A binder for this site on a bacterial cytochrome c faced a mixed chemical problem: its helices and loops set acidic and amide groups, which need water or polar partners, beside hydrophobic side chains that prefer burial. All structures and binding effects described here came from computation, not experiment.

Target sequence: MDRGVIIYEDFCMNCHLVDGEGVENVIPPLALSDFLMKNREESLKVVKFGQSGKIVVNGKTYNGTMTAMGLTGQEIADVMNYITNSFGNSNAIKFTEQEVLKIEK

Starting antibody Fv: VH: EVQLVQSGAEVKKPGSSVKVSCKASGGTFSISAISWVRQAPGQGLEWMGGILPIADLTNYAQKFQGRVTITADESTSTAYMELSSLRSEDTAVYYCARKPAGRSPRPGISWGQGTLVTVSS VL: NFMLTQPHSVSESPGKTVTISCTRSSGKIKGNFLYWYQQRPGSAPTTVIYRVNNPPSGVPDRFSGSIDSSSNSASLTISGLKTEDEADYYCQSYGKYPINLVFGGGTKLTVL

The prefixes H: and L: mark the antibody's heavy and light chains, each numbered sequentially; target residues have no prefix. Every substitution was made on, and compared with, the best design so far.

## Step 1: H:T28I

H:T28, in CDR-H1, had no stable contact with the target. Isoleucine left predicted affinity about the same and found no partner either, so the starting design stayed.

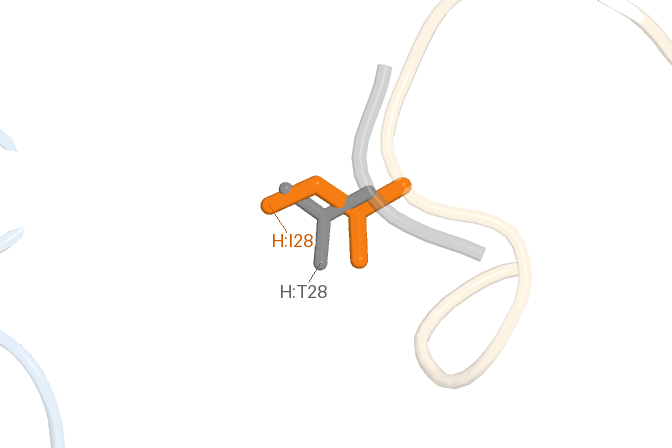
H:T28I, with no target residue near enough to draw; close-ups show old side chains in gray, new ones in orange and target residues in blue. The close-ups each come from a single predicted structure, whose polar contacts are dashed; the discussion ignores those that don't recur across predictions.

## Step 2: H:A101P

Proline replaced H:A101, which rested against N14 from CDR-H3. The calculation had no preference, and alanine remained. Proline only grazed D10 and N14; hydrogen bonds from H:K99 to N14 and H:R103 to G70 were lost, perhaps offset by H:K99's remaining bonds and new L:P98 packing against M13.

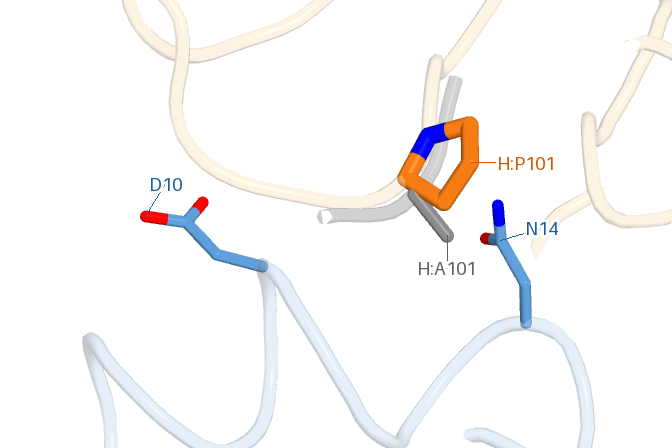
H:A101P beside target D10 and N14.

## Step 3: L:N32D

In CDR-L1, L:N32 lay against V5. Exchanging it for aspartate made little difference to predicted affinity and was not adopted. Aspartate made no lasting contact, suggesting that touching V5 contributed little here.

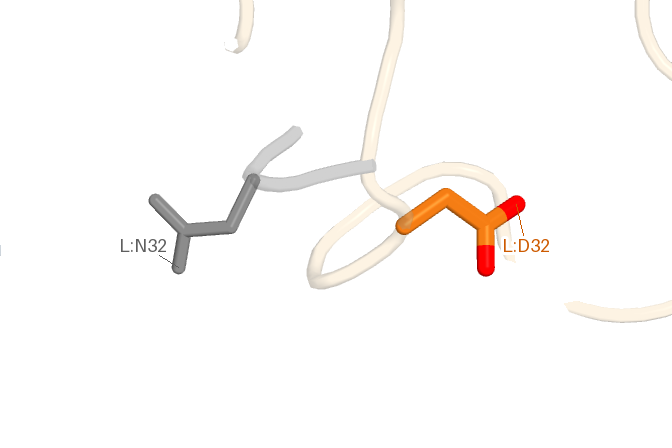
L:N32D, with the old binder overlaid on the new pose.

## Step 4: H:S32R

H:S32 of CDR-H1 only brushed N14 before becoming arginine. The change was computed to be neutral, so serine stayed. Despite its length and charge, arginine also merely brushed N14 and formed no salt bridge.

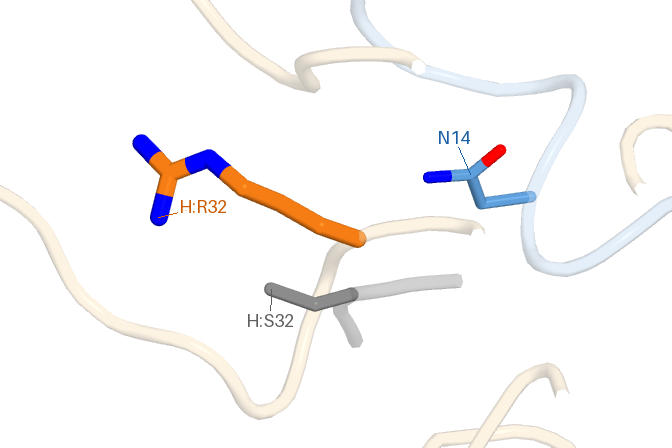
H:S32R near target N14.

## Step 5: H:K99Q

Glutamine replaced H:K99 of CDR-H3, which hydrogen-bonded to N14 and the E9 backbone and leaned on M13. Predicted affinity decreased, and lysine was retained. Glutamine still bonded to N14 but lost E9 and M13, probably because its shorter, neutral side chain could not match lysine's reach.

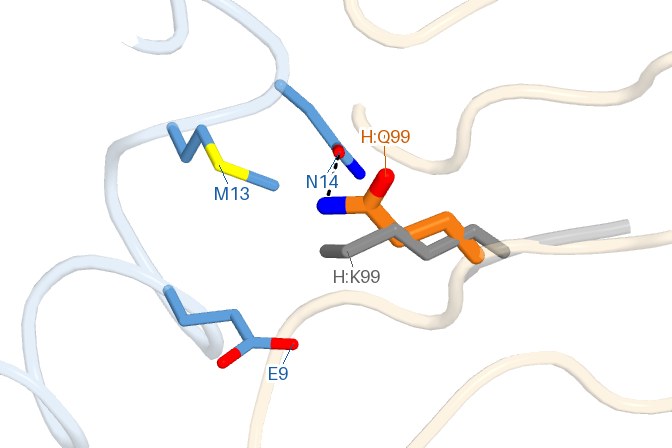
H:K99Q with target E9, M13 and N14.

## Step 6: H:G102S

Further along CDR-H3, H:G102 shared a backbone-to-backbone hydrogen bond with D10. With serine, predicted affinity held level, and glycine stayed. The bond survived, as a main-chain interaction can when the added side chain has room.

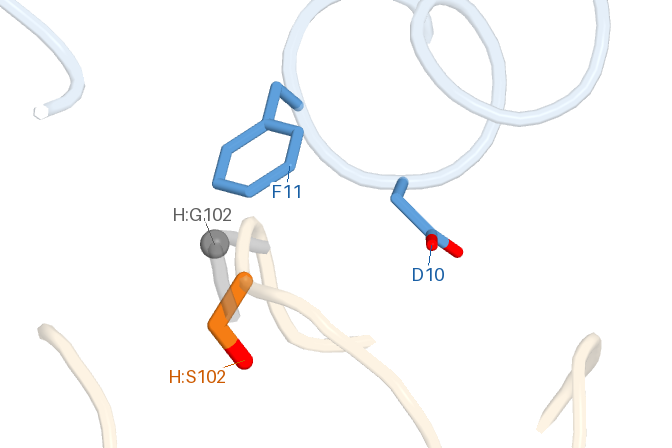
H:G102S beside target D10 and F11.

## Step 7: L:Y94M

L:Y94 in CDR-L3 sat against M13. Methionine was neither favored nor disfavored by the calculation and was set aside. It also contacted M13, so an aromatic ring seemed unnecessary for that job.

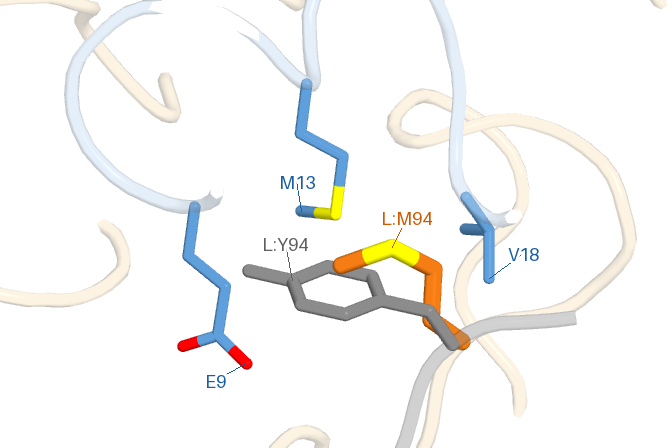
L:Y94M with target E9, M13 and V18.

## Step 8: H:L52Y

Tyrosine took the place of H:L52, a CDR-H2 residue touching N14. The calculation disfavored it, so leucine remained. Yet tyrosine contacted N14 and L17 and hydrogen-bonded to the N14 backbone. These added contacts did not explain the result, though accommodating the larger ring may have carried a cost.

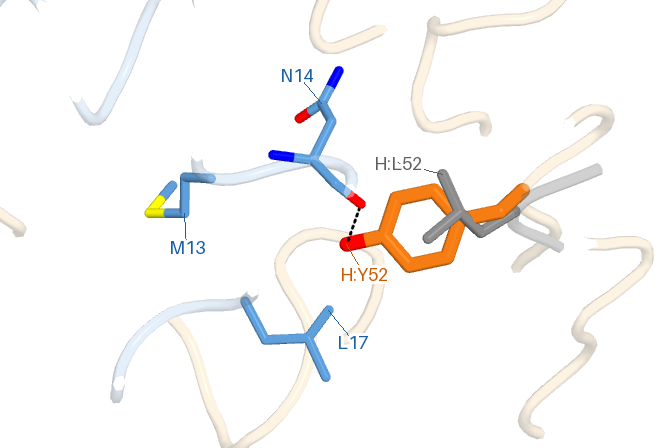
H:L52Y with target M13, N14 and L17.

## Step 9: H:A33I

H:A33 in CDR-H1 scarcely reached N14. With isoleucine, predicted affinity increased, and this became the best design so far. Isoleucine settled against N14, while H:I31 and H:L52 gained contact with C15, and L:P98 with M13. Better filling of this region probably outweighed losing the contact of H:K99 with M13 and the salt bridge from L:K30 to D19.

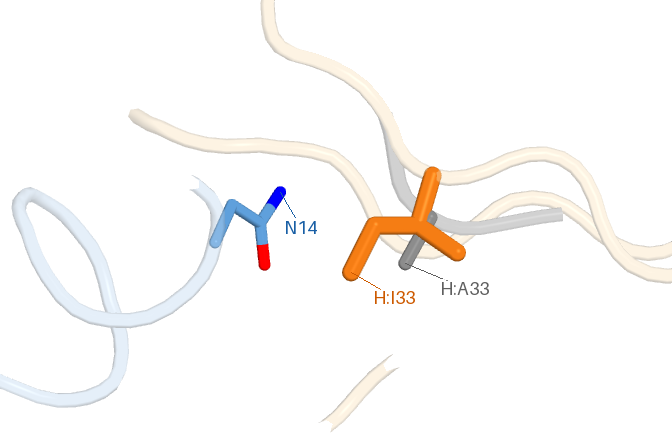
H:A33I next to target N14.

## Step 10: L:R51L

In the design now carrying H:A33I, L:R51 of CDR-L2 touched I6 and formed a salt bridge with D10. Leucine left predicted affinity essentially unchanged and was not kept. It lay against I6 and E9, while H:K99 gained a salt bridge to E9 and L:Y50 a hydrogen bond to D10. These neighbors may have compensated for the missing arginine.

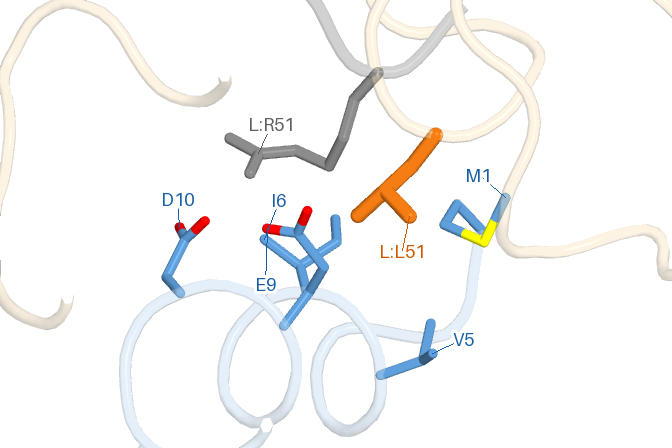
L:R51L with target M1, V5, I6, E9 and D10.

## Step 11: H:I54V

H:I54 of CDR-H2, by now only skimming C15 and V26, was shortened to valine. The calculation rated the two alike, and isoleucine stayed. Valine still skimmed C15, so the missing methyl group had presumably added little.

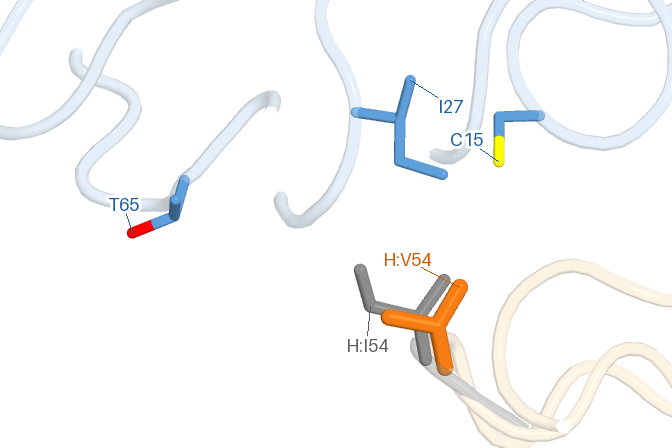
H:I54V near target C15, I27 and T65.

## Step 12: H:K99Y

H:K99, still hydrogen-bonded to N14 and the E9 backbone, was changed to tyrosine. Predicted affinity decreased sharply, and lysine was kept. Tyrosine preserved only the bond from its own backbone to N14, and other heavy-chain residues lost packing against N14, C15 and V23. Like glutamine, it lacked lysine's charged tip, and its bulk probably disturbed the surroundings as well.

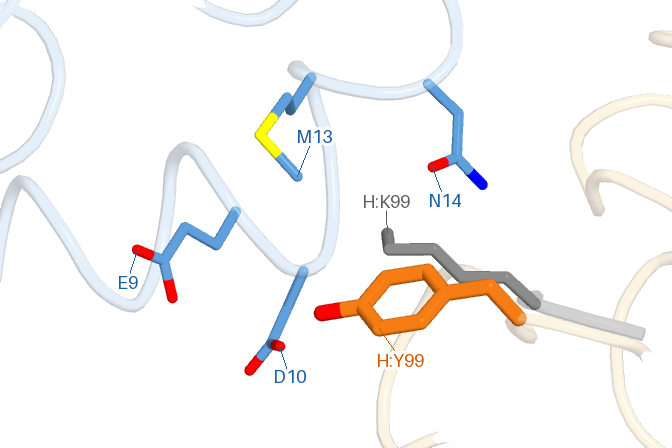
H:K99Y with target E9, D10, M13 and N14.

## Step 13: L:F33L

Leucine replaced L:F33 in CDR-L1, whose ring at this stage rested on E9. The substitution was favored by the calculation and joined H:A33I in the best design so far. Leucine contacted E9 and M13, L:N32 gained packing and a hydrogen bond with E9, and L:K30 regained D19, although H:A55 lost V23. The smaller side chain may have let the loop sit more snugly.

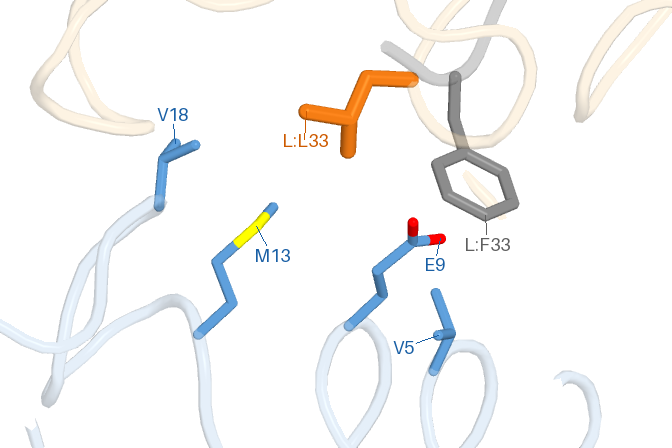
L:F33L among target V5, E9, M13 and V18.

## Step 14: L:N32T

L:N32 now touched V5 and E9 and hydrogen-bonded to the latter. Threonine decreased predicted affinity and was dropped. It held no persistent contact, and the L:K30 salt bridge to D19 disappeared. Aspartate had lost contact without penalty in step 3, so asparagine may have mattered more once it engaged E9, or threonine's branching may have suited the loop poorly.

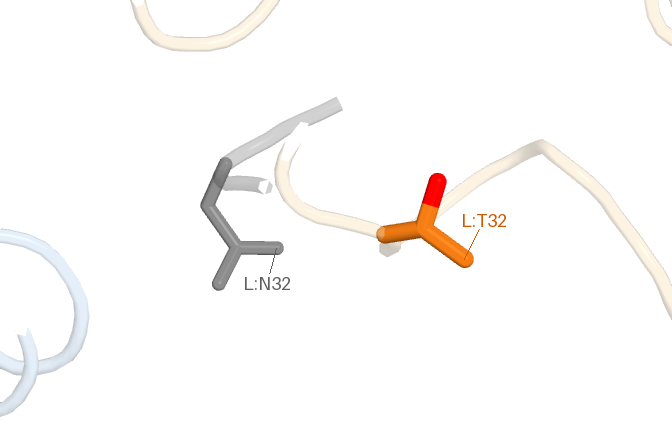
L:N32T, with the old binder superimposed on the new pose.

## Step 15: L:G95D

L:G95 in CDR-L3 made only glancing contact with V18. The calculation favored aspartate, which was carried forward. Its own contact remained marginal, but neighboring L:K96 gained a backbone-to-backbone hydrogen bond with V18. The benefit was probably indirect, since replacing a flexible glycine can steady a loop.

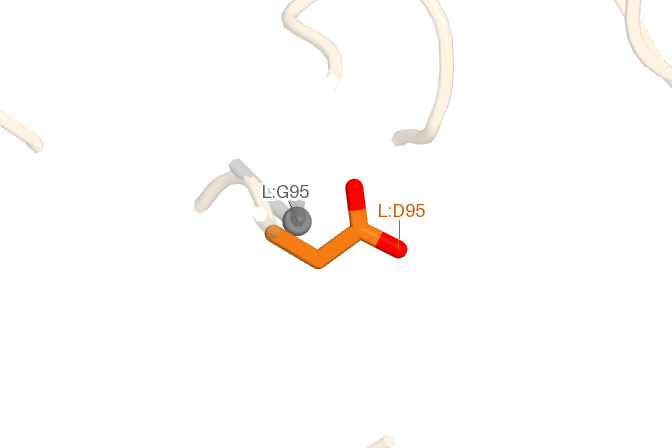
L:G95D, with no target residue close enough to show.

## The resulting design

The best design overall combined H:A33I, L:F33L and L:G95D. The calculation strongly favored it over the start, and its interface was modelled with confidence.

Final sequences: VH: EVQLVQSGAEVKKPGSSVKVSCKASGGTFSISIISWVRQAPGQGLEWMGGILPIADLTNYAQKFQGRVTITADESTSTAYMELSSLRSEDTAVYYCARKPAGRSPRPGISWGQGTLVTVSS VL: NFMLTQPHSVSESPGKTVTISCTRSSGKIKGNLLYWYQQRPGSAPTTVIYRVNNPPSGVPDRFSGSIDSSSNSASLTISGLKTEDEADYYCQSYDKYPINLVFGGGTKLTVL

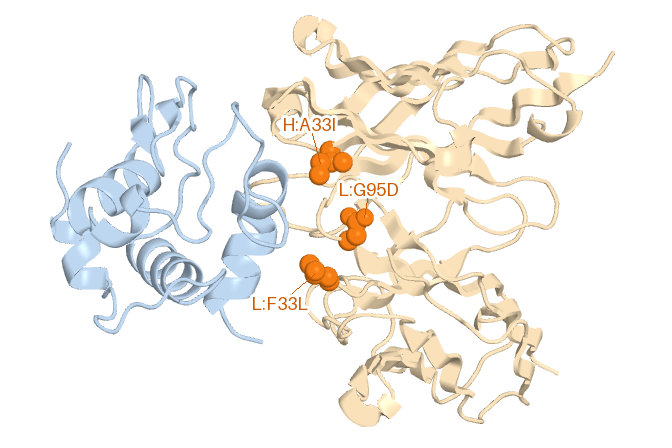
The final complex, with the target in pale blue, the binder in pale orange and the substituted side chains as orange spheres.

## What this target wanted

The predictions favored surrounding N14 with hydrogen bonds, from H:K99 and the backbones of H:I31 and H:P100, and with aliphatic packing from H:I33 and H:L52. On the hydrophobic patch of M13, L17 and V18, they favored leucine at L:33, supported by L:Y94, L:Y97 and L:P98; methionine also served at L:94. Aspartate was preferred to glycine at L:95, apparently for loop shape.

Basic side chains met the acidic ones in the final model: H:R103 paired with E75, L:K30 with D19, L:K96 with E21, and L:R51 with E9 and D10. Of these, only L:R51 was varied, and leucine was tolerated there.

The predictions argued against replacing H:K99 with glutamine or especially tyrosine, enlarging H:L52 to tyrosine, or putting threonine at L:32. They favored medium-sized aliphatic side chains fitted closely around an intact lysine at H:99.